# Refining a nanobody against ClpS

The starting design was a nanobody modelled against the ATP-dependent Clp protease adapter protein ClpS from an unclassified Pseudanabaena.

Target sequence: MSTETIERTSTVRKIAPRYRVLLHNDEYNSMEHVVETLMQVVNGLTQPQAVDIMMEAHTNGCALVITCVMEHAEFYCEGLQSKGLTSTIEPES

Starting nanobody: QVQLQESGGGLVQAGGSLRLSCAASGRTFSLLGMGWFRQAPGKEREFVAAVAVISGTTYYADSVKGRFTISRDNAKNTVFLQMNSLKPEDTAVYYCAGFTVSSTKSFSNPFDYWGKGTQVTVSS

Modelled complex:
């Protein structure tokens, strides 16, 4: 049996679909809470990066937090939501 | 303990330019953002522009994009608003504002520190 004729995974060995994790502006959470939560949930974000994300959401209604594969995007989105923030995910397109 | 002082307001004809300055003093090392708001008579105060102090990223309200430029002099803790192609609709009191990491204000409105404001009047 040839791997070329059977392996659905080998013929679809493309980069896994990526998703954008978004943070939406709100009137309830403090700036301090938003910045701290971003840094806690998204490992590796620095304070200046978290401030930029917060300012983008403040200015434009929403901001990109990170782009990653589906499982990680769901993890981050759920983490942000568990701390009271408004977060969604969408395909990178 | 941040104090903000605006300067540079005045009367200008439509199509003209004006440059506002905001000097920060006190515990300025704690500032994470500085910016400008404005309030016309009978209207709510509205966001104009801001700069994230550490990254230098700038943000603008749609109504001023392409006409206003915010900039910062790091050495002097001073923020400028260059206002070009001014319109009568830009007439307002302009307020300098700032926030620190310890802001407890809503993130939709994070600015804790405010100047006294400077009047800008654009005549036709």
């Amino acid at each position: 049996m040839s791997t070329e004729t059977i392996e659905r995974t080998s013929t679809v060995r493309k980069i896994a679909p990526r998703y954008r994790v978004l943070l939406h502006n709100d009137e309830y959470n403090s700036m301090e809470h938003v910045v701290e939560t971003l840094m806690q949930v998204v490992n590796g974000l620095t304070q200046p990066q978290a401030v930029d994300i917060m300012m983008e959401a403040h200015t434009n209604g929403c901001a990109l937090v990170i782009t990653c594969v589906m499982e990680h995007a769901e993890f981050y989105c759920e983490g942000l939501q568990s701390k009271g923030l408004t977060s969604t995910i969408e395909p990178e397109s | 303990q941040v104090q903000l002082q605006e300067s540079g307001g005045g009367l200008v004809q439509a199509g003209g330019s004006l440059r506002l300055s905001c000097a920060a003093s006190g515990r300025t090392f704690s500032l994470l953002g500085m910016g400008w708001f404005r309030q016309a008579p009978g209207k709510e105060r509205e966001f104009v522009a801001a700069v994230a102090v550490i990254s230098g990223t700038t943000y603008y309200a749609d109504s001023v994009k392409g006409r206003f430029t915010i900039s910062r002099d790091n050495a002097k803790n001073t923020v400028f608003l260059q206002m070009n192609s001014l319109k009568p609709e830009d007439t307002a009191v302009y307020y300098c504002a700032g926030f620190t990491v310890s802001s407890t204000k809503s993130f939709s409105n994070p600015f804790d520190y405010w100047g006294k404001g400077t009047q800008v009047t654009v005549s036709s």

Residues are numbered sequentially along each chain, not by an antibody scheme. Every structure and effect on binding here is a computed estimate rather than a measurement.

The nanobody's CDR3 lay along a ClpS loop, making hydrogen bonds to its backbone, while binder F99, F107 and P110 rested against helical residues including ClpS M31 and M54. In CDR2, I54, S55 and Y59 followed the target helix from P48 to T59.

## 1. Y59W

The CDR2 substitution Y59W was predicted to strengthen binding. Tyrosine had rested on ClpS M55, E56 and T59 and hydrogen-bonded to the backbone of D52. Tryptophan extended the packing to D52 and bonded to E56 instead, its broader ring probably covering the helix better. W59 was carried forward.

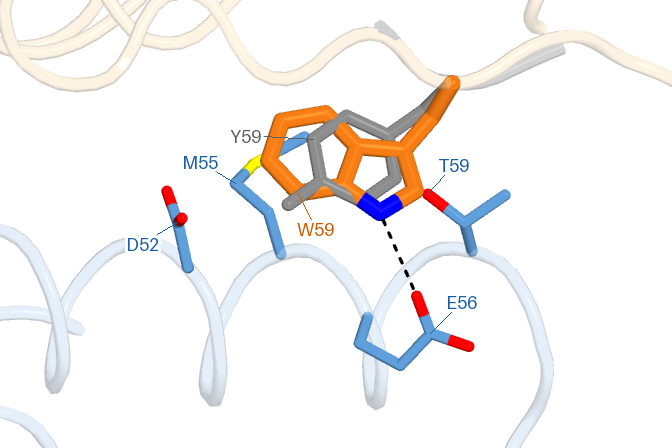
Y59W is shown with the old side chain in gray, the new one in orange, and ClpS D52, M55, E56 and T59 in blue. Dashes in these pictures mark polar contacts in a single prediction; the description keeps to bonds found in a majority of the models.

## 2. S102L

With S102L in CDR3, computed binding went down. Serine had only grazed ClpS E32, and leucine found no lasting partner. The contacts explain little, though an exposed hydrophobic side chain may have been unfavorable.

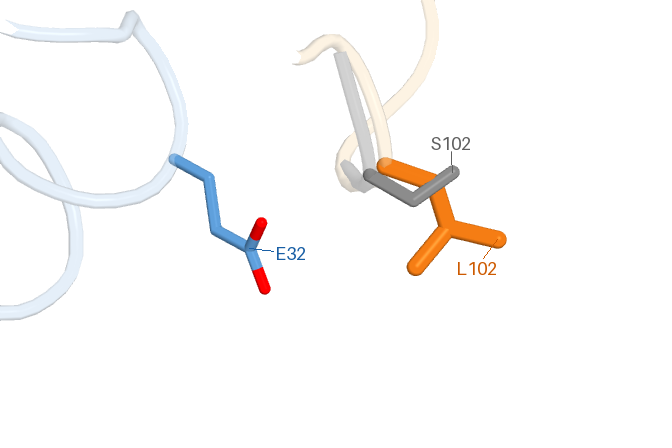
S102L is shown beside ClpS E32.

## 3. S106P + F107M

The modelled interface improved with S106P + F107M in CDR3. Proline stayed against ClpS E27 but gave up serine's hydrogen bonds to the target backbone. Methionine lost the ring's packing with ClpS N29, M31 and A57, but reached L23 and added a backbone hydrogen bond to H58. A stiffer loop or a more adaptable side chain could have helped; both substitutions were kept.

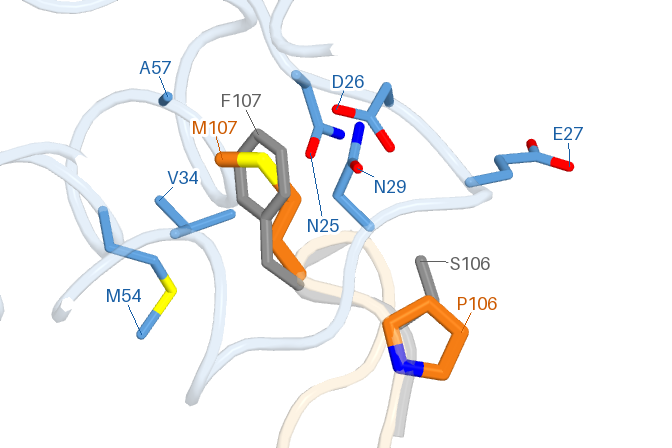
S106P + F107M is shown with ClpS N25, D26, E27, N29, V34, M54 and A57.

## 4. G33A + S102D + F111Y

Predicted binding was improved by G33A + S102D + F111Y. In CDR1, alanine's methyl group met ClpS M55, while the CDR3 ring at 111 moved from M55 to H58. Binder D102 remained at the fringe of ClpS E32. No single substitution can be credited, and this variant became the best design so far.

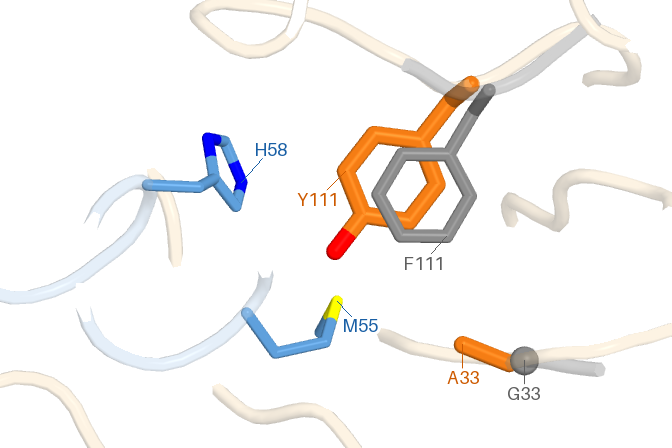
G33A and F111Y are shown with ClpS M55 and H58.

## 5. W59Y + M107W

W59Y + M107W was predicted to weaken binding. Tryptophan at 107 touched more of ClpS, including H24 and A57, but neighboring binder S108 lost its backbone pairing with ClpS D26. The bulky ring may have displaced the loop, although the reversion at 59, which removed the hydrogen bond to ClpS E56, could also account for the decline.

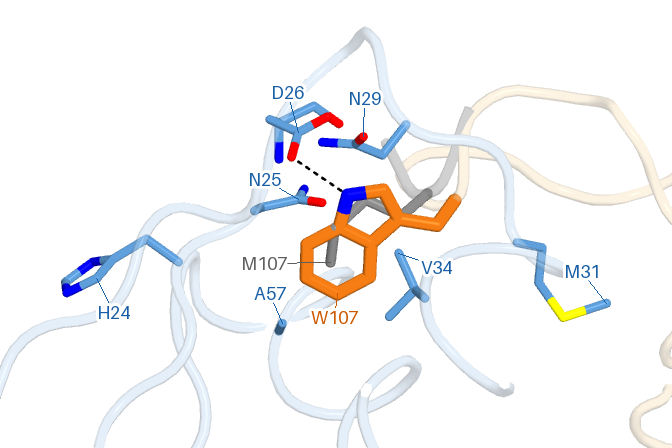
M107W is shown among ClpS H24, N25, D26, N29, M31, V34 and A57.

## 6. W59Y + Y111F

Computed binding fell with the reversions W59Y + Y111F. Binder Y59 hydrogen-bonded to ClpS D52 instead of E56, and the ring at 111 barely reached ClpS H58. Binder A33 also parted from ClpS M55. The result supported keeping W59 and Y111 without separating their contributions.

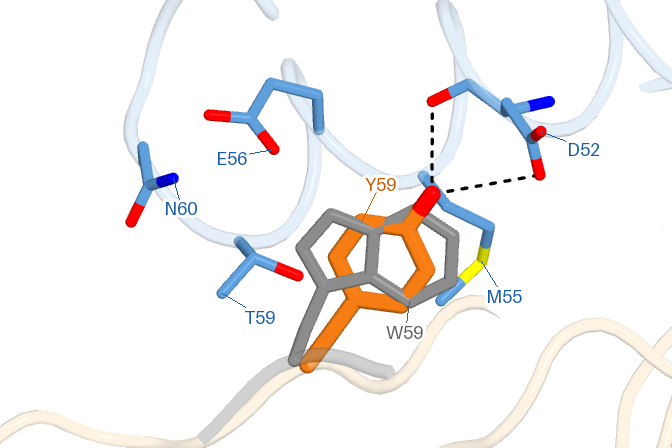
W59Y is shown against ClpS D52, M55, E56, T59 and N60.

## 7. T104I + K105D + P106V

The modelled interface deteriorated with T104I + K105D + P106V in CDR3. Position 104 stayed peripheral, 105 kept its backbone bond to ClpS M31, and valine added contact with ClpS Y28. However, binder S103 and S108 lost interactions with ClpS M31 and D26, respectively. Aspartate may also have suited this acidic region poorly.

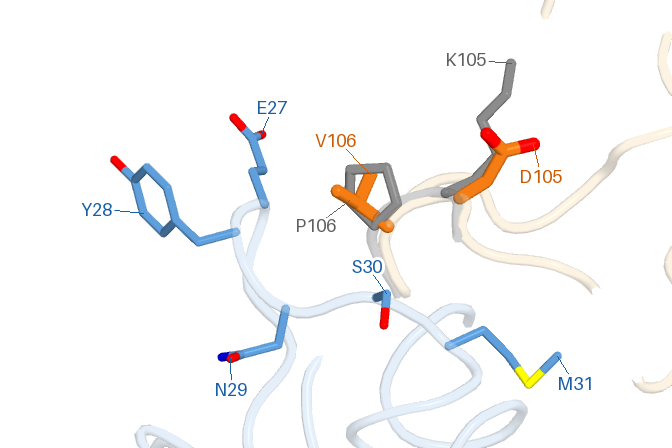
K105D and P106V are shown along ClpS E27 through M31.

## 8. M107N

M107N sharply reduced predicted binding. Methionine had nestled among ClpS L23, V34 and M54, whereas asparagine merely brushed S30. The backbone bond between binder K105 and ClpS M31 disappeared too. A short polar side chain probably could not anchor the loop in this hydrophobic pocket.

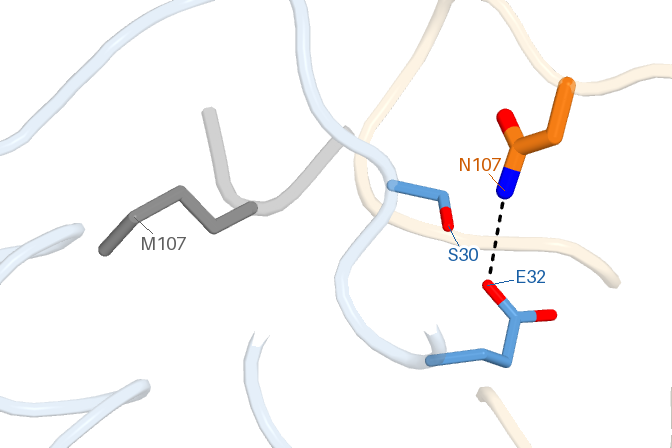
M107N is shown near ClpS S30 and E32, with the old binder laid onto the new pose.

## 9. I54Y + W59K + S108H

Computed binding dropped steeply with I54Y + W59K + S108H. Tyrosine preserved the contact with ClpS P48. Lysine formed a salt bridge with ClpS E56 but no longer covered D52 and M55, while histidine lost serine's side-chain bond to ClpS D26 and its backbone bond to H58. The new charge pair apparently could not offset these losses.

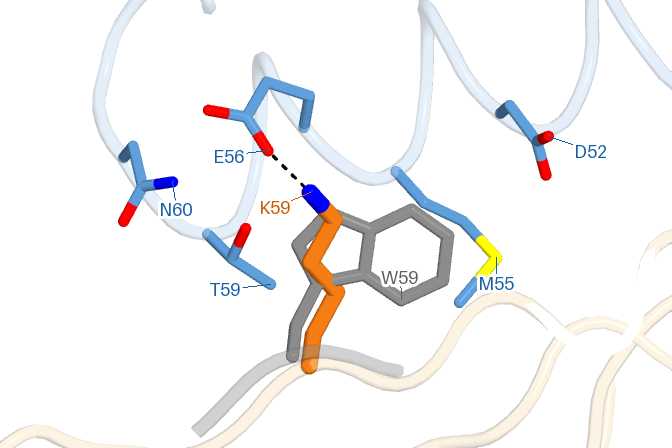
W59K is shown with ClpS D52, M55, E56, T59 and N60.

## 10. L32A + F99L + Y111G

Predicted binding was reduced by L32A + F99L + Y111G. Alanine in CDR1 still touched ClpS M31 and V51, but leucine at 99 lost ClpS M54 and M55, and glycine gave up H58. Shrinking these side chains together probably left the target helix less well covered.

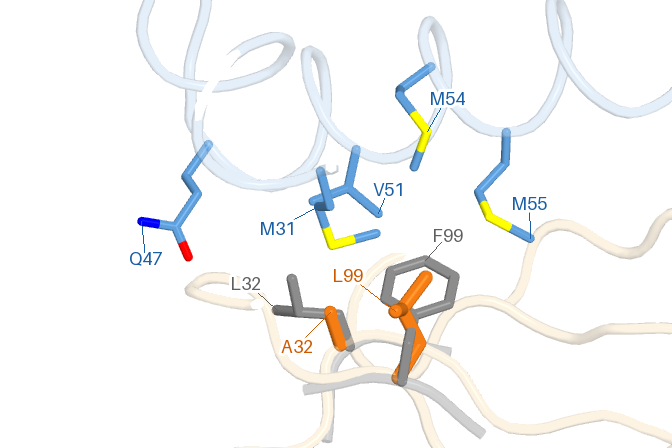
L32A and F99L are shown with ClpS M31, Q47, V51, M54 and M55.

## 11. M107V

M107V was predicted to weaken binding greatly. Valine retained the backbone hydrogen bonds to ClpS N29 and H58 but none of methionine's packing, and binder S108 lost its bonds to ClpS D26. Hydrophobic character alone seemed insufficient without the length to reach into the pocket.

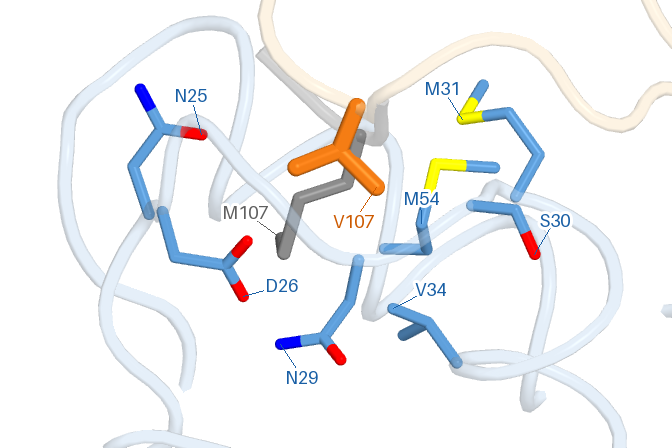
M107V is shown among ClpS N25, D26, N29, S30, M31, V34 and M54.

## 12. A50W + S103Y + N109L

With A50W + S103Y + N109L, the modelled interface deteriorated severely. Binder S103 had touched ClpS M31 and paired with the backbone of E32, while binder A50 and N109 had lain just at the target's surface. Crowding by the larger replacements is plausible, but the nanobody could not be placed reliably enough to read its contacts.

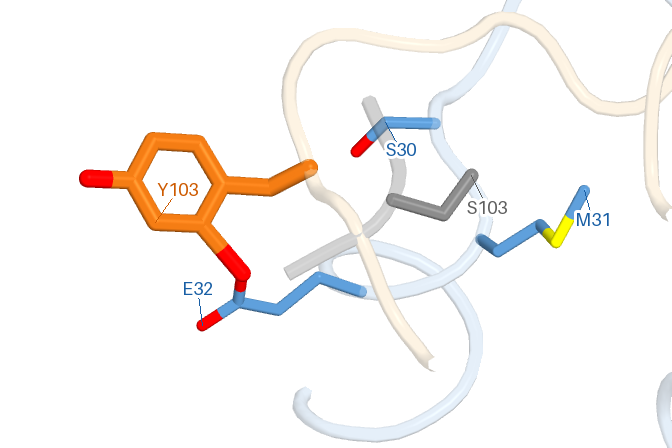
S103Y is shown near ClpS S30, M31 and E32.

## 13. F99W + S108R + N109S

F99W + S108R + N109S lowered computed binding substantially. Arginine kept none of serine's interactions with ClpS D26, E27 and H58, and tryptophan lost M55. Position 109 had offered little contact to begin with. Arginine may have been too large where the backbones approach closely, though its effect was not isolated.

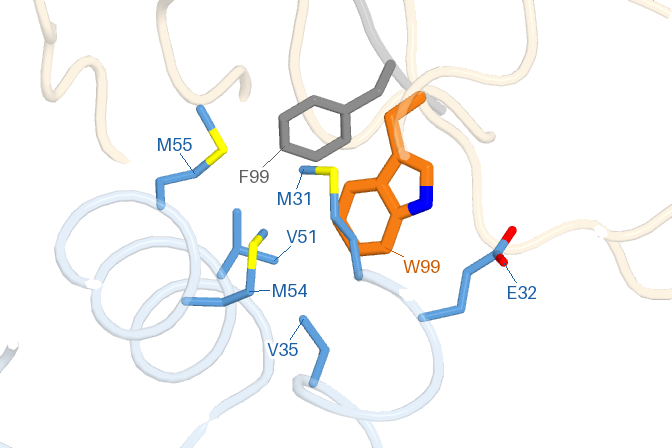
F99W is shown with ClpS M31, E32, V35, V51, M54 and M55.

## 14. F99T + S103P

Predicted binding was much reduced with F99T + S103P. Threonine reached ClpS M31 but not M54 or M55. Proline, which has no backbone amide hydrogen, lost serine's hydrogen bond to ClpS E32. Either the thinner packing or the altered backbone could have been responsible.

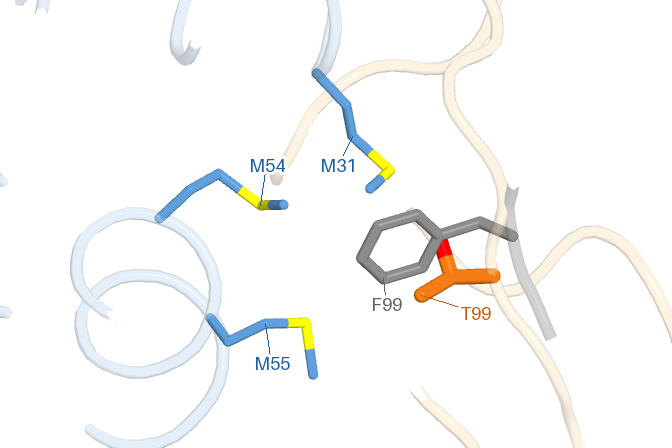
F99T is shown beside ClpS M31, M54 and M55.

## 15. A50S + S103Y

A large fall in computed binding followed A50S + S103Y. Serine at 50 made only glancing contact. Tyrosine lay against ClpS M31 and E32 without the former backbone bond, and binder L32 lost its hold on ClpS M31 and V51. The ring may have pushed neighboring parts of the interface apart.

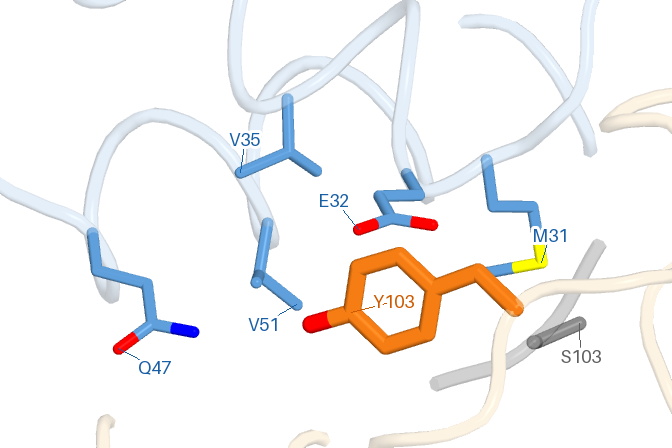
S103Y is shown with ClpS M31, E32, V35, Q47 and V51.

## 16. S103K + M107H

The modelled interface deteriorated markedly with S103K + M107H. Histidine made no stable contact with the target, lysine lost the backbone bond to ClpS E32, and the nanobody shifted. This fitted an anchoring role for binder M107, although the substitution at 103 may have contributed.

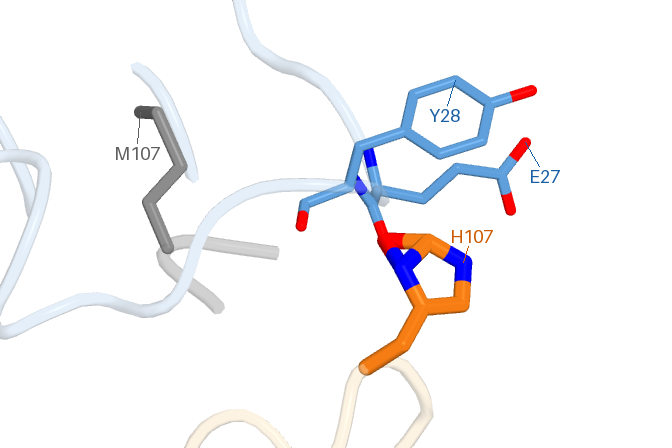
M107H is shown near ClpS E27 and Y28, with the old binder laid onto the new pose.

## 17. F99Y + P106V

F99Y + P106V left predicted binding essentially unchanged. Tyrosine kept ClpS M31 and M54 and exchanged M55 for packing and a hydrogen bond with H58. Valine spread onto ClpS Y28 and N29. These gains may have balanced the contacts lost by binder L32 and S103, and the variant was not adopted.

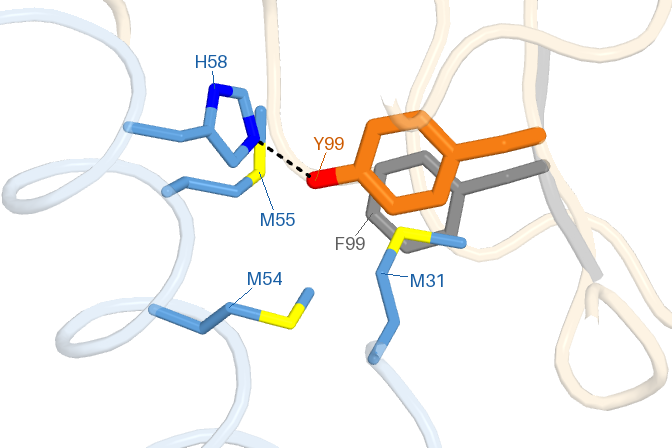
F99Y is shown with ClpS M31, M54, M55 and H58.

## 18. I54F

Computed binding stayed about level with I54F. Phenylalanine rested on ClpS P48 just as isoleucine had, so the larger side chain apparently added nothing. Isoleucine was retained.

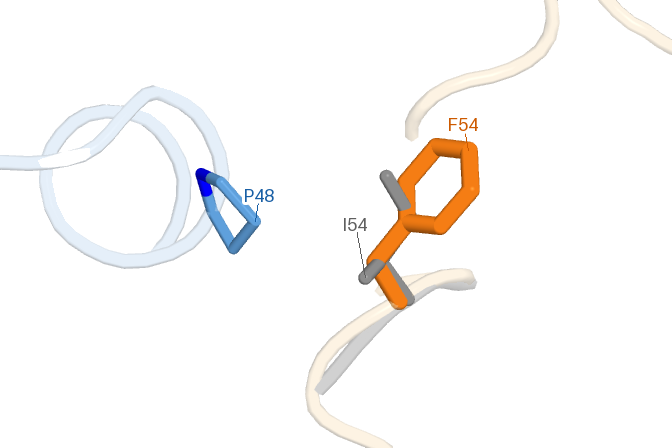
I54F is shown beside ClpS P48.

## What ClpS wants from a binder

The best design overall was variant 4, carrying G33A + Y59W + S102D + S106P + F107M + F111Y. Its interface was confidently modelled, and its predicted binding was far better than that of the start.

Final nanobody: QVQLQESGGGLVQAGGSLRLSCAASGRTFSLLAMGWFRQAPGKEREFVAAVAVISGTTWYADSVKGRFTISRDNAKNTVFLQMNSLKPEDTAVYYCAGFTVDSTKPMSNPYDYWGKGTQVTVSS

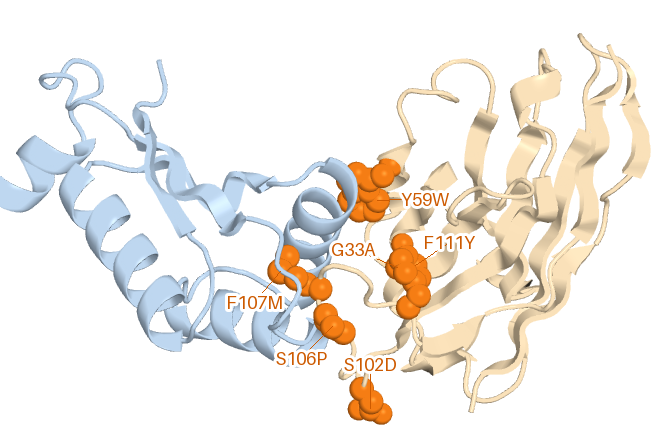
The final complex is shown with ClpS in pale blue, the nanobody in pale orange, and side chains that differ from the start as orange spheres.

The predictions favor a long, flexible hydrophobic side chain at binder position 107, with methionine reaching ClpS L23, V34 and M54. They also favor tryptophan at 59, lying across the target helix and bonding to E56. Combined substitutions suggest, less directly, phenylalanine or tyrosine at 99 against the target's methionines, tyrosine at 111 beside ClpS H58, and serines at 103 and 108, where the backbones pair. Binder position 54 accepts either isoleucine or phenylalanine.

The predictions most clearly disfavor short or polar residues at 107. Variants with bulky residues at 103 or 108, proline at 103, or no ring at 59 or 99 also fared worse, though each carried other substitutions. In these models, ClpS favors hydrophobic packing that leaves the backbone hydrogen bonds of CDR3 intact.